Sequence changes in a minibinder against a DUF2750 domain-containing protein

The target is a DUF2750 domain-containing protein from Bacteroidales.

Target sequence: MDKQKRIAFFHEDDYCQREILPLTAKNYCLQQMGEINDFSQEHQSENGSFTDIFIRENSPHGIEELGLRSEQLNVALSFLPPYDLVETGYSSYREESEATDGRGNGYEQNIFWSINESGIVNAIWLDIEIAPITIDMWRKVLIALGKIAPVLLADWGWSLCVDLTNPSNIEEYIKEKSRL

Starting binder sequence: GKRVYASDGDLLRLSIDLDTGEVEATIDGISIDELTKVFVAVDSEEELERAREIAKEALKDLGLNVLFIMRIR

Backbone model:
């Protein structure tokens, strides 16, 4: 008998909202977050009839420099069930996200990653919401990521750059996001 | 056509058709007095400029205080 597939979906913009980068990208993260905050301050007094656009530079240090493989993530995150298929898109437009794996417990409790042609992880991003029901899972995920590699979490929406190799930073992040 | 997506989470979501310029938007719960960060990833500088122009046109009449944070994938 066929079993129901576990399918995860991420909105394509999630890819650039909360991502895992190598620690070598820390200066990039802090510099870009500072520029975004400065840009935002300059526009707080404008009326709301028009928006402005900040163009974020790409990191000079991508996660691929760490040489991670899917097997390492699958072992480290084995407490989360895997998805059979990961899709992306919006509303009526859905497509398979190629070379992408995911693990999680559903909406706002998912971690995704992609691999390049050499089998090296070249992106890791989170569909994350910190809430009483999800806190323990996310603590475990962030601790696990910091144990397997020198990485940080860039939370661009909140301008938080979190060195995951130090568990006290993870607790601080959870505390900050719990305030909403 | 090729579509890109933008959001600040669940409150503002856009689906932008880079070929036609058509935009589908869902707007829920955004205050006009609050700055909302909306994220867009594209594949080239040409797509960045196209998405930038479409986003400006789509939101200029909504009275929202939105900061688009765009990047090239």
């Amino acid at each position: 008998m066929d079993k129901q597939k576990r399918i995860a979906f991420f909105h394509e913009d999630d890819y650039c909202q909360r991502e895992i980068l190598p620690l070598t990208a820390k200066n990039y993260c802090l510099q870009q977050m500072g520029e975004i905050n400065d840009f935002s301050q300059e526009h707080q007094s404008e009326n709301g009839s028009f928006t402005d656009i900040f163009i974020r530079e790409n990191s000079p240090h991508g996660i691929e420099e760490l040489g991670l493989r899917s097997e390492q993530l699958n072992v480290a995150l084995s407490f989360l069930p895997p998805y059979d298929l990961v899709e992306t898109g919006y509303s009526s437009y859905r497509e398979e996200s190629e070379a992408t794996d995911g693990r999680g417990n559903g909406y706002e409790q998912n971690i995704f990653w992609s691999i390049n042609e050499s089998g090296i992880v070249n992106a890791i991003w989170l569909d994350i919401e910190i809430a009483p029901i999800t806190i323990d899972m996310w603590r475990k995920v962030l601790i696990a990521l910091g144990k397997i590699a020198p990485v940080l979490l860039a939370d661009w929406g909140w301008s938080l750059c979190v060195d995951l190799t130090n568990p006290s930073n993870i607790e601080e992040y959870i505390k900050e996001k719990s305030r909403l | 056509g090729k579509r890109v997506y933008a959001s600040d989470g669940d409150l503002l979501r856009l689906s932008i058709d880079l070929d036609t310029g058509e935009v589908e938007a869902t707007i829920d719960g955004i205050s006009i007095d609050e700055l909302t960060k909306v994220f867009v990833a594209v594949d080239s500088e040409e797509e960045l400029e196209r998405a930038r122009e479409i986003a400006k046109e789509a939101l200029k009449d909504l009275g929202l205080n939105v900061l688009f944070i765009m990047r090239i994938r």

All structures and binding effects described here are computed, and none has been measured.

The first variant changes binder methionine 70 to phenylalanine, in strand 5, and computed binding stays about the same. Both residues rest against target Ile53 and form backbone hydrogen bonds with target Phe54 and Arg56. The ring also reaches target Ile55, without evident benefit, so the starting design remains the running best.

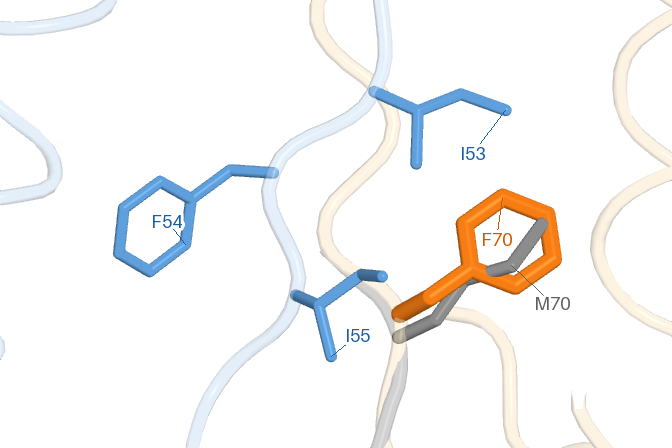
Binder methionine 70 to phenylalanine, with the old side chain in gray, the new one in orange and target Ile53, Phe54 and Ile55 in blue. Dashes in these pictures mark polar contacts in a single prediction; the text follows the consensus of the predictions, so the two can differ.

Changing binder leucine 67 to asparagine, also in strand 5, is predicted to weaken binding greatly. The leucine lies against target Phe39, Ser40 and Ile53, whereas the variant cannot be placed reliably on the target. A polar amide is probably a poor substitute for hydrocarbon on this largely nonpolar patch. Leu67 is kept.

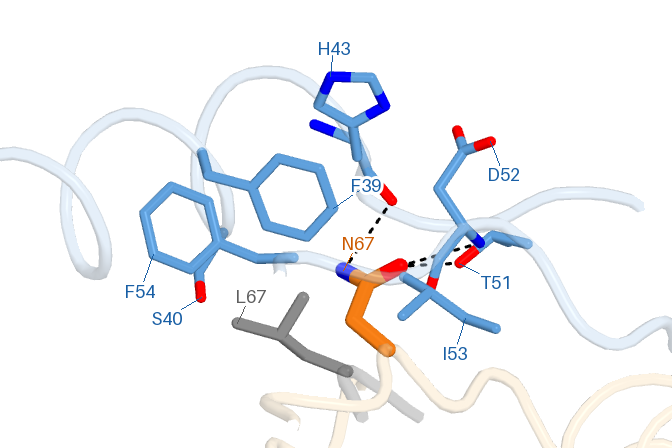
Binder leucine 67 to asparagine, with target Phe39, Ser40, Ile53 and their neighbors.

With binder phenylalanine 68 changed to isoleucine, computed binding is essentially unchanged. This strand 5 position keeps its backbone hydrogen bonds to target Asp52 and Phe54 and its contact with Ile53, but no longer meets Thr51. Binder Arg73 also loses its salt bridge to target Glu12. A smaller hydrophobic side chain appears adequate, though the change is not adopted.

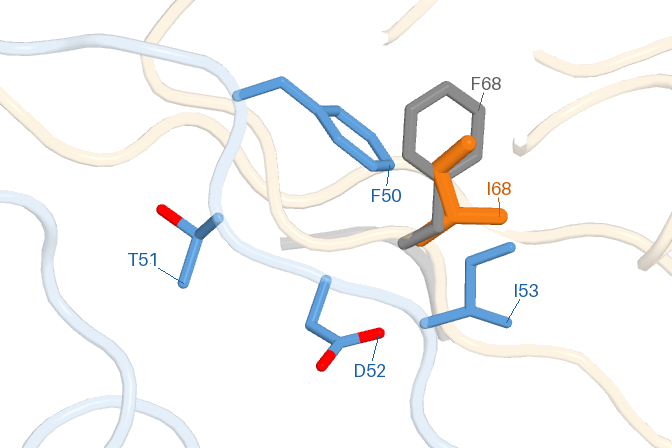
Binder phenylalanine 68 to isoleucine, beside target Phe50, Thr51, Asp52 and Ile53.

The next variant changes binder lysine 37 to glutamine, in strand 4, and computed binding goes down. The lysine only grazes target Ile36, Asn37, Trp156, Gly157 and Ser159, and the variant yields no dependable model of the complex. Such slight contacts do not explain the loss, and the change is dropped.

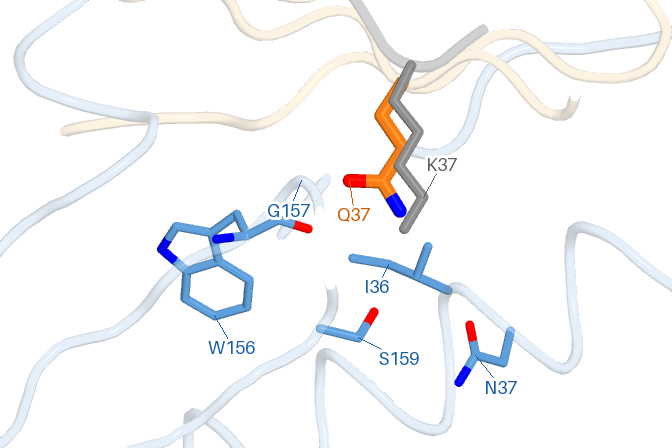
Binder lysine 37 to glutamine, with target Ile36, Asn37, Trp156, Gly157 and Ser159.

In strand 2, changing binder leucine 14 to aspartate is predicted to weaken binding. The leucine has only marginal contact with target Tyr90, and the variant's placement is uncertain. Aspartate is charged and generally unfavorable in strands, so it may disturb the binder's own fold. The running best is unchanged.

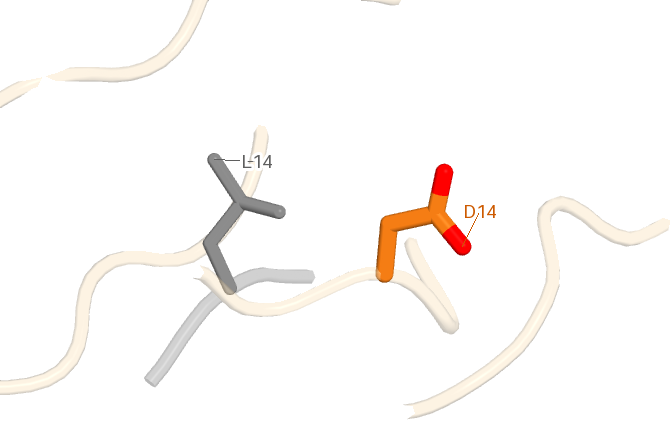
Binder leucine 14 to aspartate, overlaid on the earlier design's pose, with no target residue near enough to draw.

Another variant changes binder tyrosine 5 to phenylalanine, glutamate 24 to valine and arginine 71 to histidine. Computed binding holds roughly level. In strand 1, Phe5 retains the tyrosine's contacts with target Glu12, Gly89 and Tyr90, suggesting that the ring suffices for them. Position 24, in strand 3, goes from faint contact to none that persists. In strand 5, His71 gives up a salt bridge to target Glu19, keeps a hydrogen bond to Asn58 and meets Cys16. It also removes a positive charge close to target Arg56, which may offset the lost bridge. None of these changes is kept.

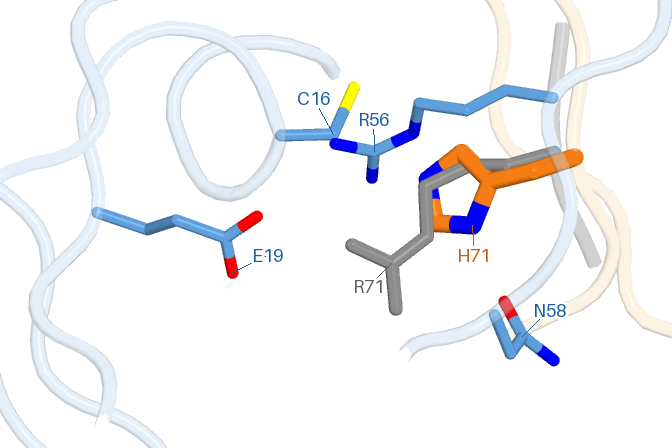
Binder arginine 71 to histidine, among target Cys16, Glu19, Arg56 and Asn58.

When the binder changes are tyrosine 5 to arginine, alanine 41 to isoleucine, lysine 60 to leucine and arginine 73 to glycine, computed binding goes down. The variant has no reliable bound structure. It lacks the ring that lay against target Gly89 and Tyr90, as well as the terminal side chain that reached target Glu12 and Tyr15, while binder Ala41 and Lys60 had little contact to lose. No single change can be blamed, and all are discarded.

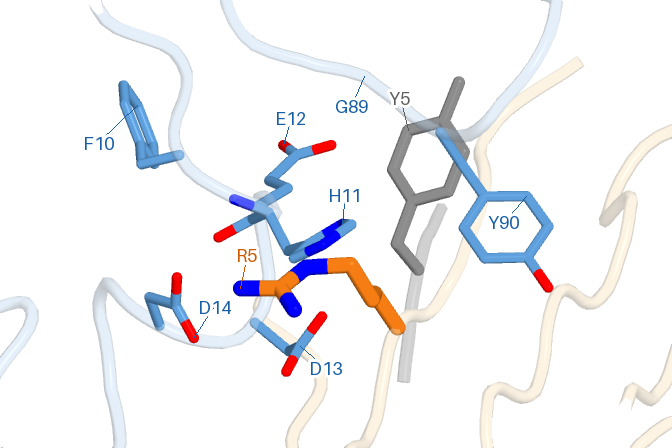
Binder tyrosine 5 to arginine, overlaid on the earlier design's pose, with target Phe10 through Asp14, Gly89 and Tyr90.

Changing binder glycine 63 to arginine leaves computed binding about where it was. This loop position skims target Gly48 and Ser49 in both designs, and the arginine also brushes Asn47. Elsewhere, binder Arg13 gains a hydrogen bond to target Tyr107, while binder Val66 loses its backbone bond to target Asp52 and binder Ile69 parts from target Arg56. These shifts may cancel, and the glycine stays.

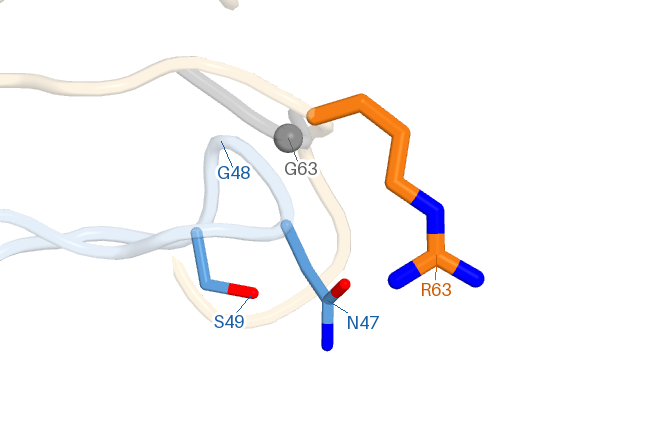
Binder glycine 63 to arginine, near target Asn47, Gly48 and Ser49.

At the binder's C-terminus, changing arginine 73 to serine is predicted to weaken binding. The arginine pairs with target Glu12 and leans on Tyr15, contacts that a short, neutral serine is unlikely to replace. The variant's position on the target is unresolved, however, and the salt bridge disappeared without evident cost in the Ile68 variant, so it is probably not the whole explanation. Arg73 is retained.

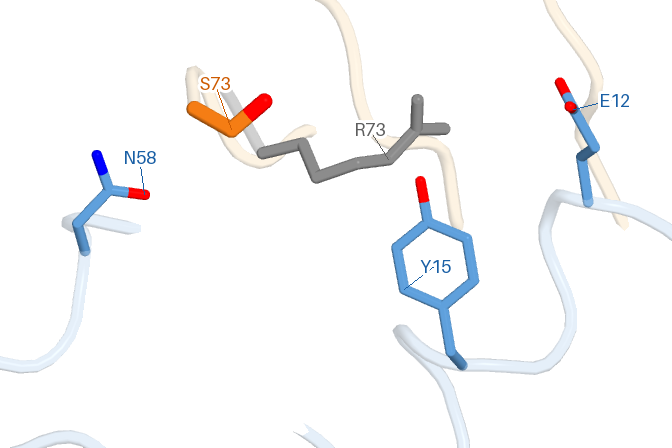
Binder arginine 73 to serine, with target Glu12, Tyr15 and Asn58.

The next variant changes binder leucine 14 to methionine, isoleucine 32 to arginine, alanine 41 to leucine and lysine 56 to leucine. Computed binding goes up, and this becomes the running best. In strand 4, Leu41 settles against target Tyr15 and Cys16, where alanine scarcely reached Cys16. In helix 1, Leu56 adds target Thr51 to the lysine's contact with Ile53. Neither Met14 nor Arg32 touches the target consistently. Strand 1 contacts also shift: binder Tyr5 loses its packing, while binder Val4 meets target His11 and Tyr90 and binder Arg3 pairs with target Glu12. Added nonpolar packing by the leucines is a plausible cause of the gain, but no change is isolated.

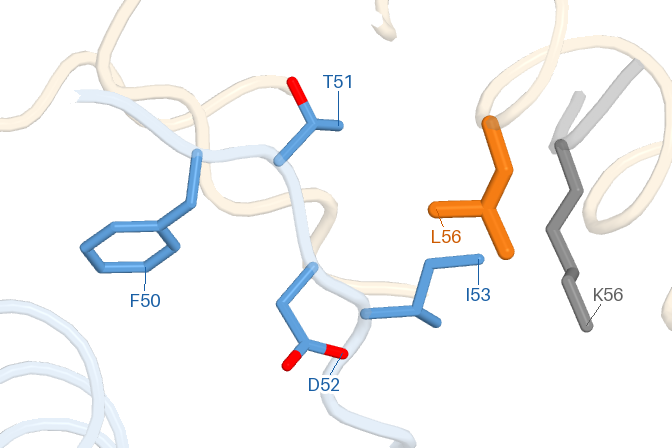
Binder lysine 56 to leucine, with target Phe50, Thr51, Asp52 and Ile53.

On this background, changing binder lysine 2 to methionine, phenylalanine 39 to histidine, leucine 59 to histidine and phenylalanine 68 to lysine sends computed binding sharply down. No trustworthy complex emerges. In the running best, binder Lys2 contacts target Tyr90, and binder Leu59 only brushes target Thr51. Binder Phe39 sits against target Cys16, Gln17, Trp156 and Gly157, and binder Phe68 covers target Thr51 and Ile53. Replacing both phenylalanines with polar residues may undo this packing, although the effects cannot be separated. The set is rejected.

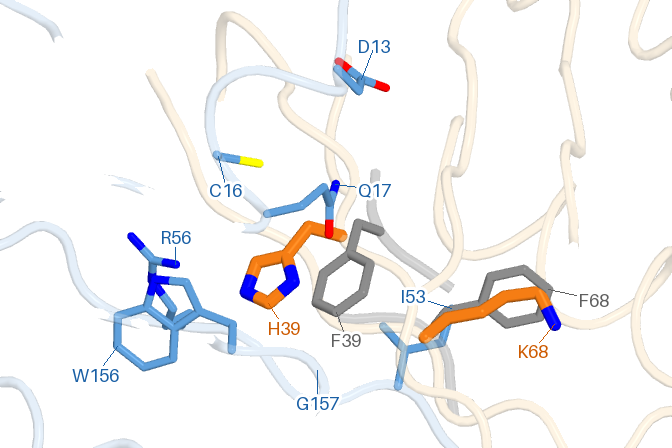
Binder phenylalanine 39 to histidine and phenylalanine 68 to lysine, with target residues including Cys16, Gln17, Ile53 and Trp156.

Changing binder arginine 52 to alanine, in helix 1, is predicted to strengthen binding, and the change joins the running best. Both side chains contact target Ile53, so a methyl group may serve this nonpolar spot without the cost of confining a long, charged chain. There are also distant shifts, which the local contact does not explain. Binder Tyr5 returns to target Gly89 and Tyr90, binder Ser7 hydrogen-bonds to target Asp13, and the recently gained contacts of binder Arg3 and Val4 disappear.

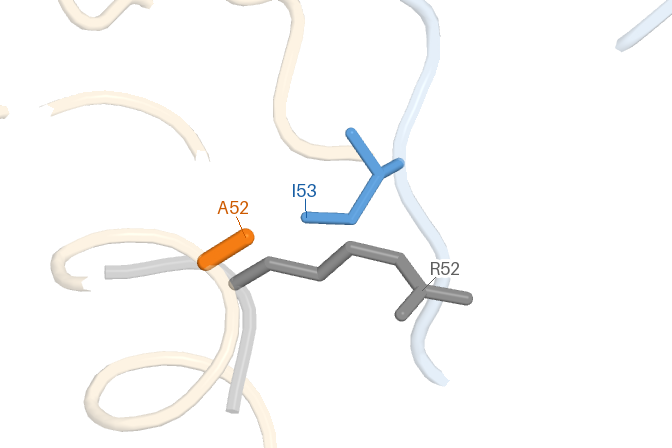
Binder arginine 52 to alanine, beside target Ile53.

With binder lysine 37 changed to leucine, computed binding goes down steeply. The lysine still makes only glancing contacts around target Ile36 and Trp156, and the variant cannot be positioned with confidence. As with glutamine, the contacts leave the loss unexplained, and the change is not kept.

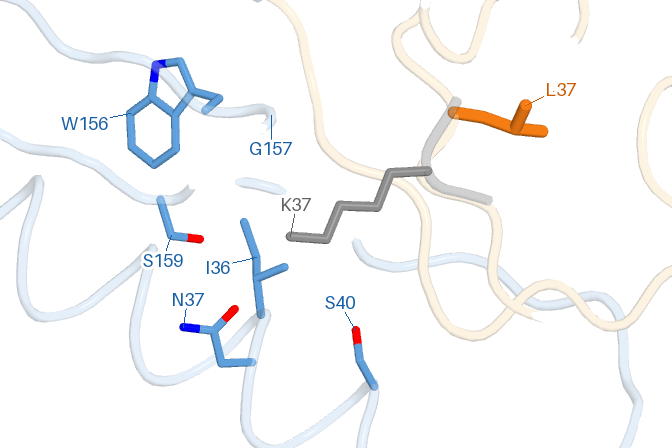
Binder lysine 37 to leucine, overlaid on the earlier design's pose, with target residues including Ile36, Asn37, Ser40 and Trp156.

A variant changing binder alanine 6 to histidine, serine 15 to methionine, threonine 26 to glutamate and methionine 70 to tryptophan is predicted to weaken binding substantially. Binder His6 gains contact with target His11, and Trp70 preserves the methionine's contacts. However, binder positions 5, 15 and 26, in strands 1 to 3, all lose touch with target Tyr90, and binder Ser7 loses its hydrogen bond to target Asp13. This withdrawal may outweigh new salt bridges from binder Asp8 and Arg71 to target Arg18 and Glu19, respectively. The running best stands.

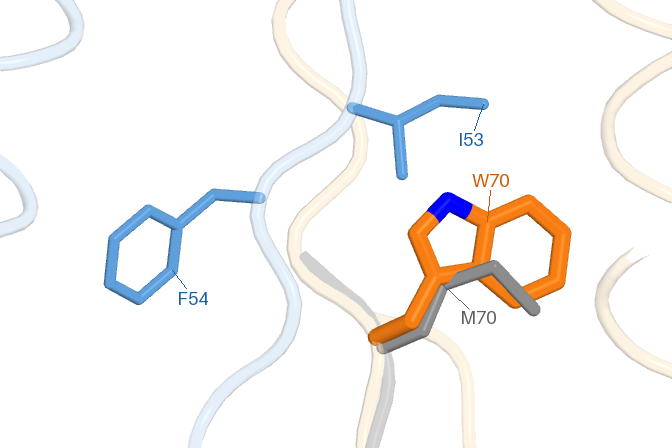
Binder methionine 70 to tryptophan, with target Ile53 and Phe54.

Changing binder lysine 37 to tyrosine, phenylalanine 39 to tryptophan and methionine 70 to phenylalanine makes computed binding go up, and all three changes are kept. Tyr37 rests against target Ile36, which the lysine only grazed. Trp39 holds on to target Gln17 and Trp156 and exchanges Gly157 for Asp13. Phe70 repeats the methionine's contacts, and binder Arg71 regains its salt bridge to target Glu19. Since Phe70 alone made little difference in the starting design, the strand 4 aromatics are the likelier contributors, though neither is tested separately.

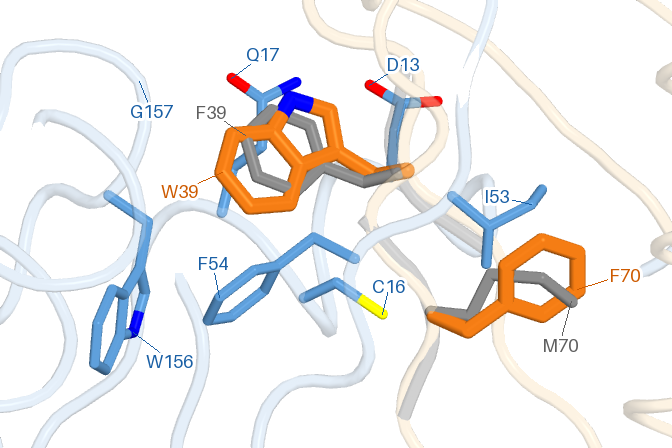
Binder phenylalanine 39 to tryptophan and methionine 70 to phenylalanine, with target residues including Asp13, Gln17, Ile53, Phe54 and Trp156.

This variant is the best overall, with predicted binding far stronger than that of the starting design. It carries Met14, Arg32, Tyr37, Trp39, Leu41, Ala52, Leu56 and Phe70.

Final binder sequence: GKRVYASDGDLLRMSIDLDTGEVEATIDGISRDELTYVWVLVDSEEELERAAEIALEALKDLGLNVLFIFRIR

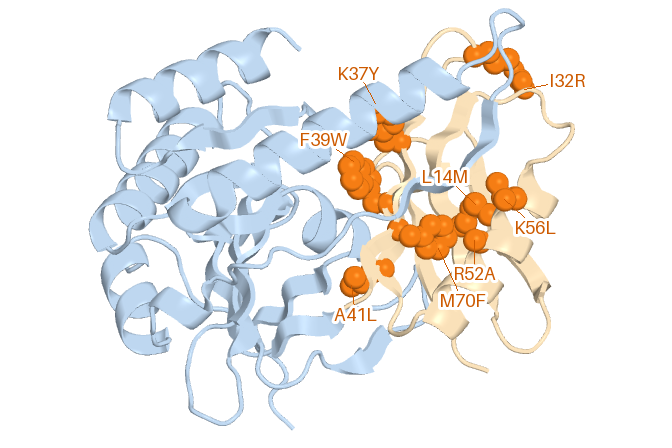
The final complex, with the target in pale blue, the binder in pale orange and side chains that differ from the start as orange spheres.

The predictions favor a binder whose strand 5 and preceding loop pair, backbone to backbone, with the target from Phe50 to Arg56, supported by nonpolar side chains around target Ile53. These include leucine at binder position 67, phenylalanine or isoleucine at 68, methionine or phenylalanine at 70, and alanine in preference to arginine at 52. Other preferences rest on combined changes: leucine at 56 against target Thr51 and Ile53, tyrosine at 37 against Ile36, tryptophan at 39 against Gln17 and Trp156, and leucine at 41 against Tyr15 and Cys16. Keeping the binder's first strands against target Tyr90 also appears helpful.

The predictions disfavor asparagine at binder position 67, aspartate at 14, glutamine or leucine at 37, and serine at 73, even though Arg73 is not among the final interface contacts. With less certainty, they also argue against polar replacements at binder positions 39 and 68.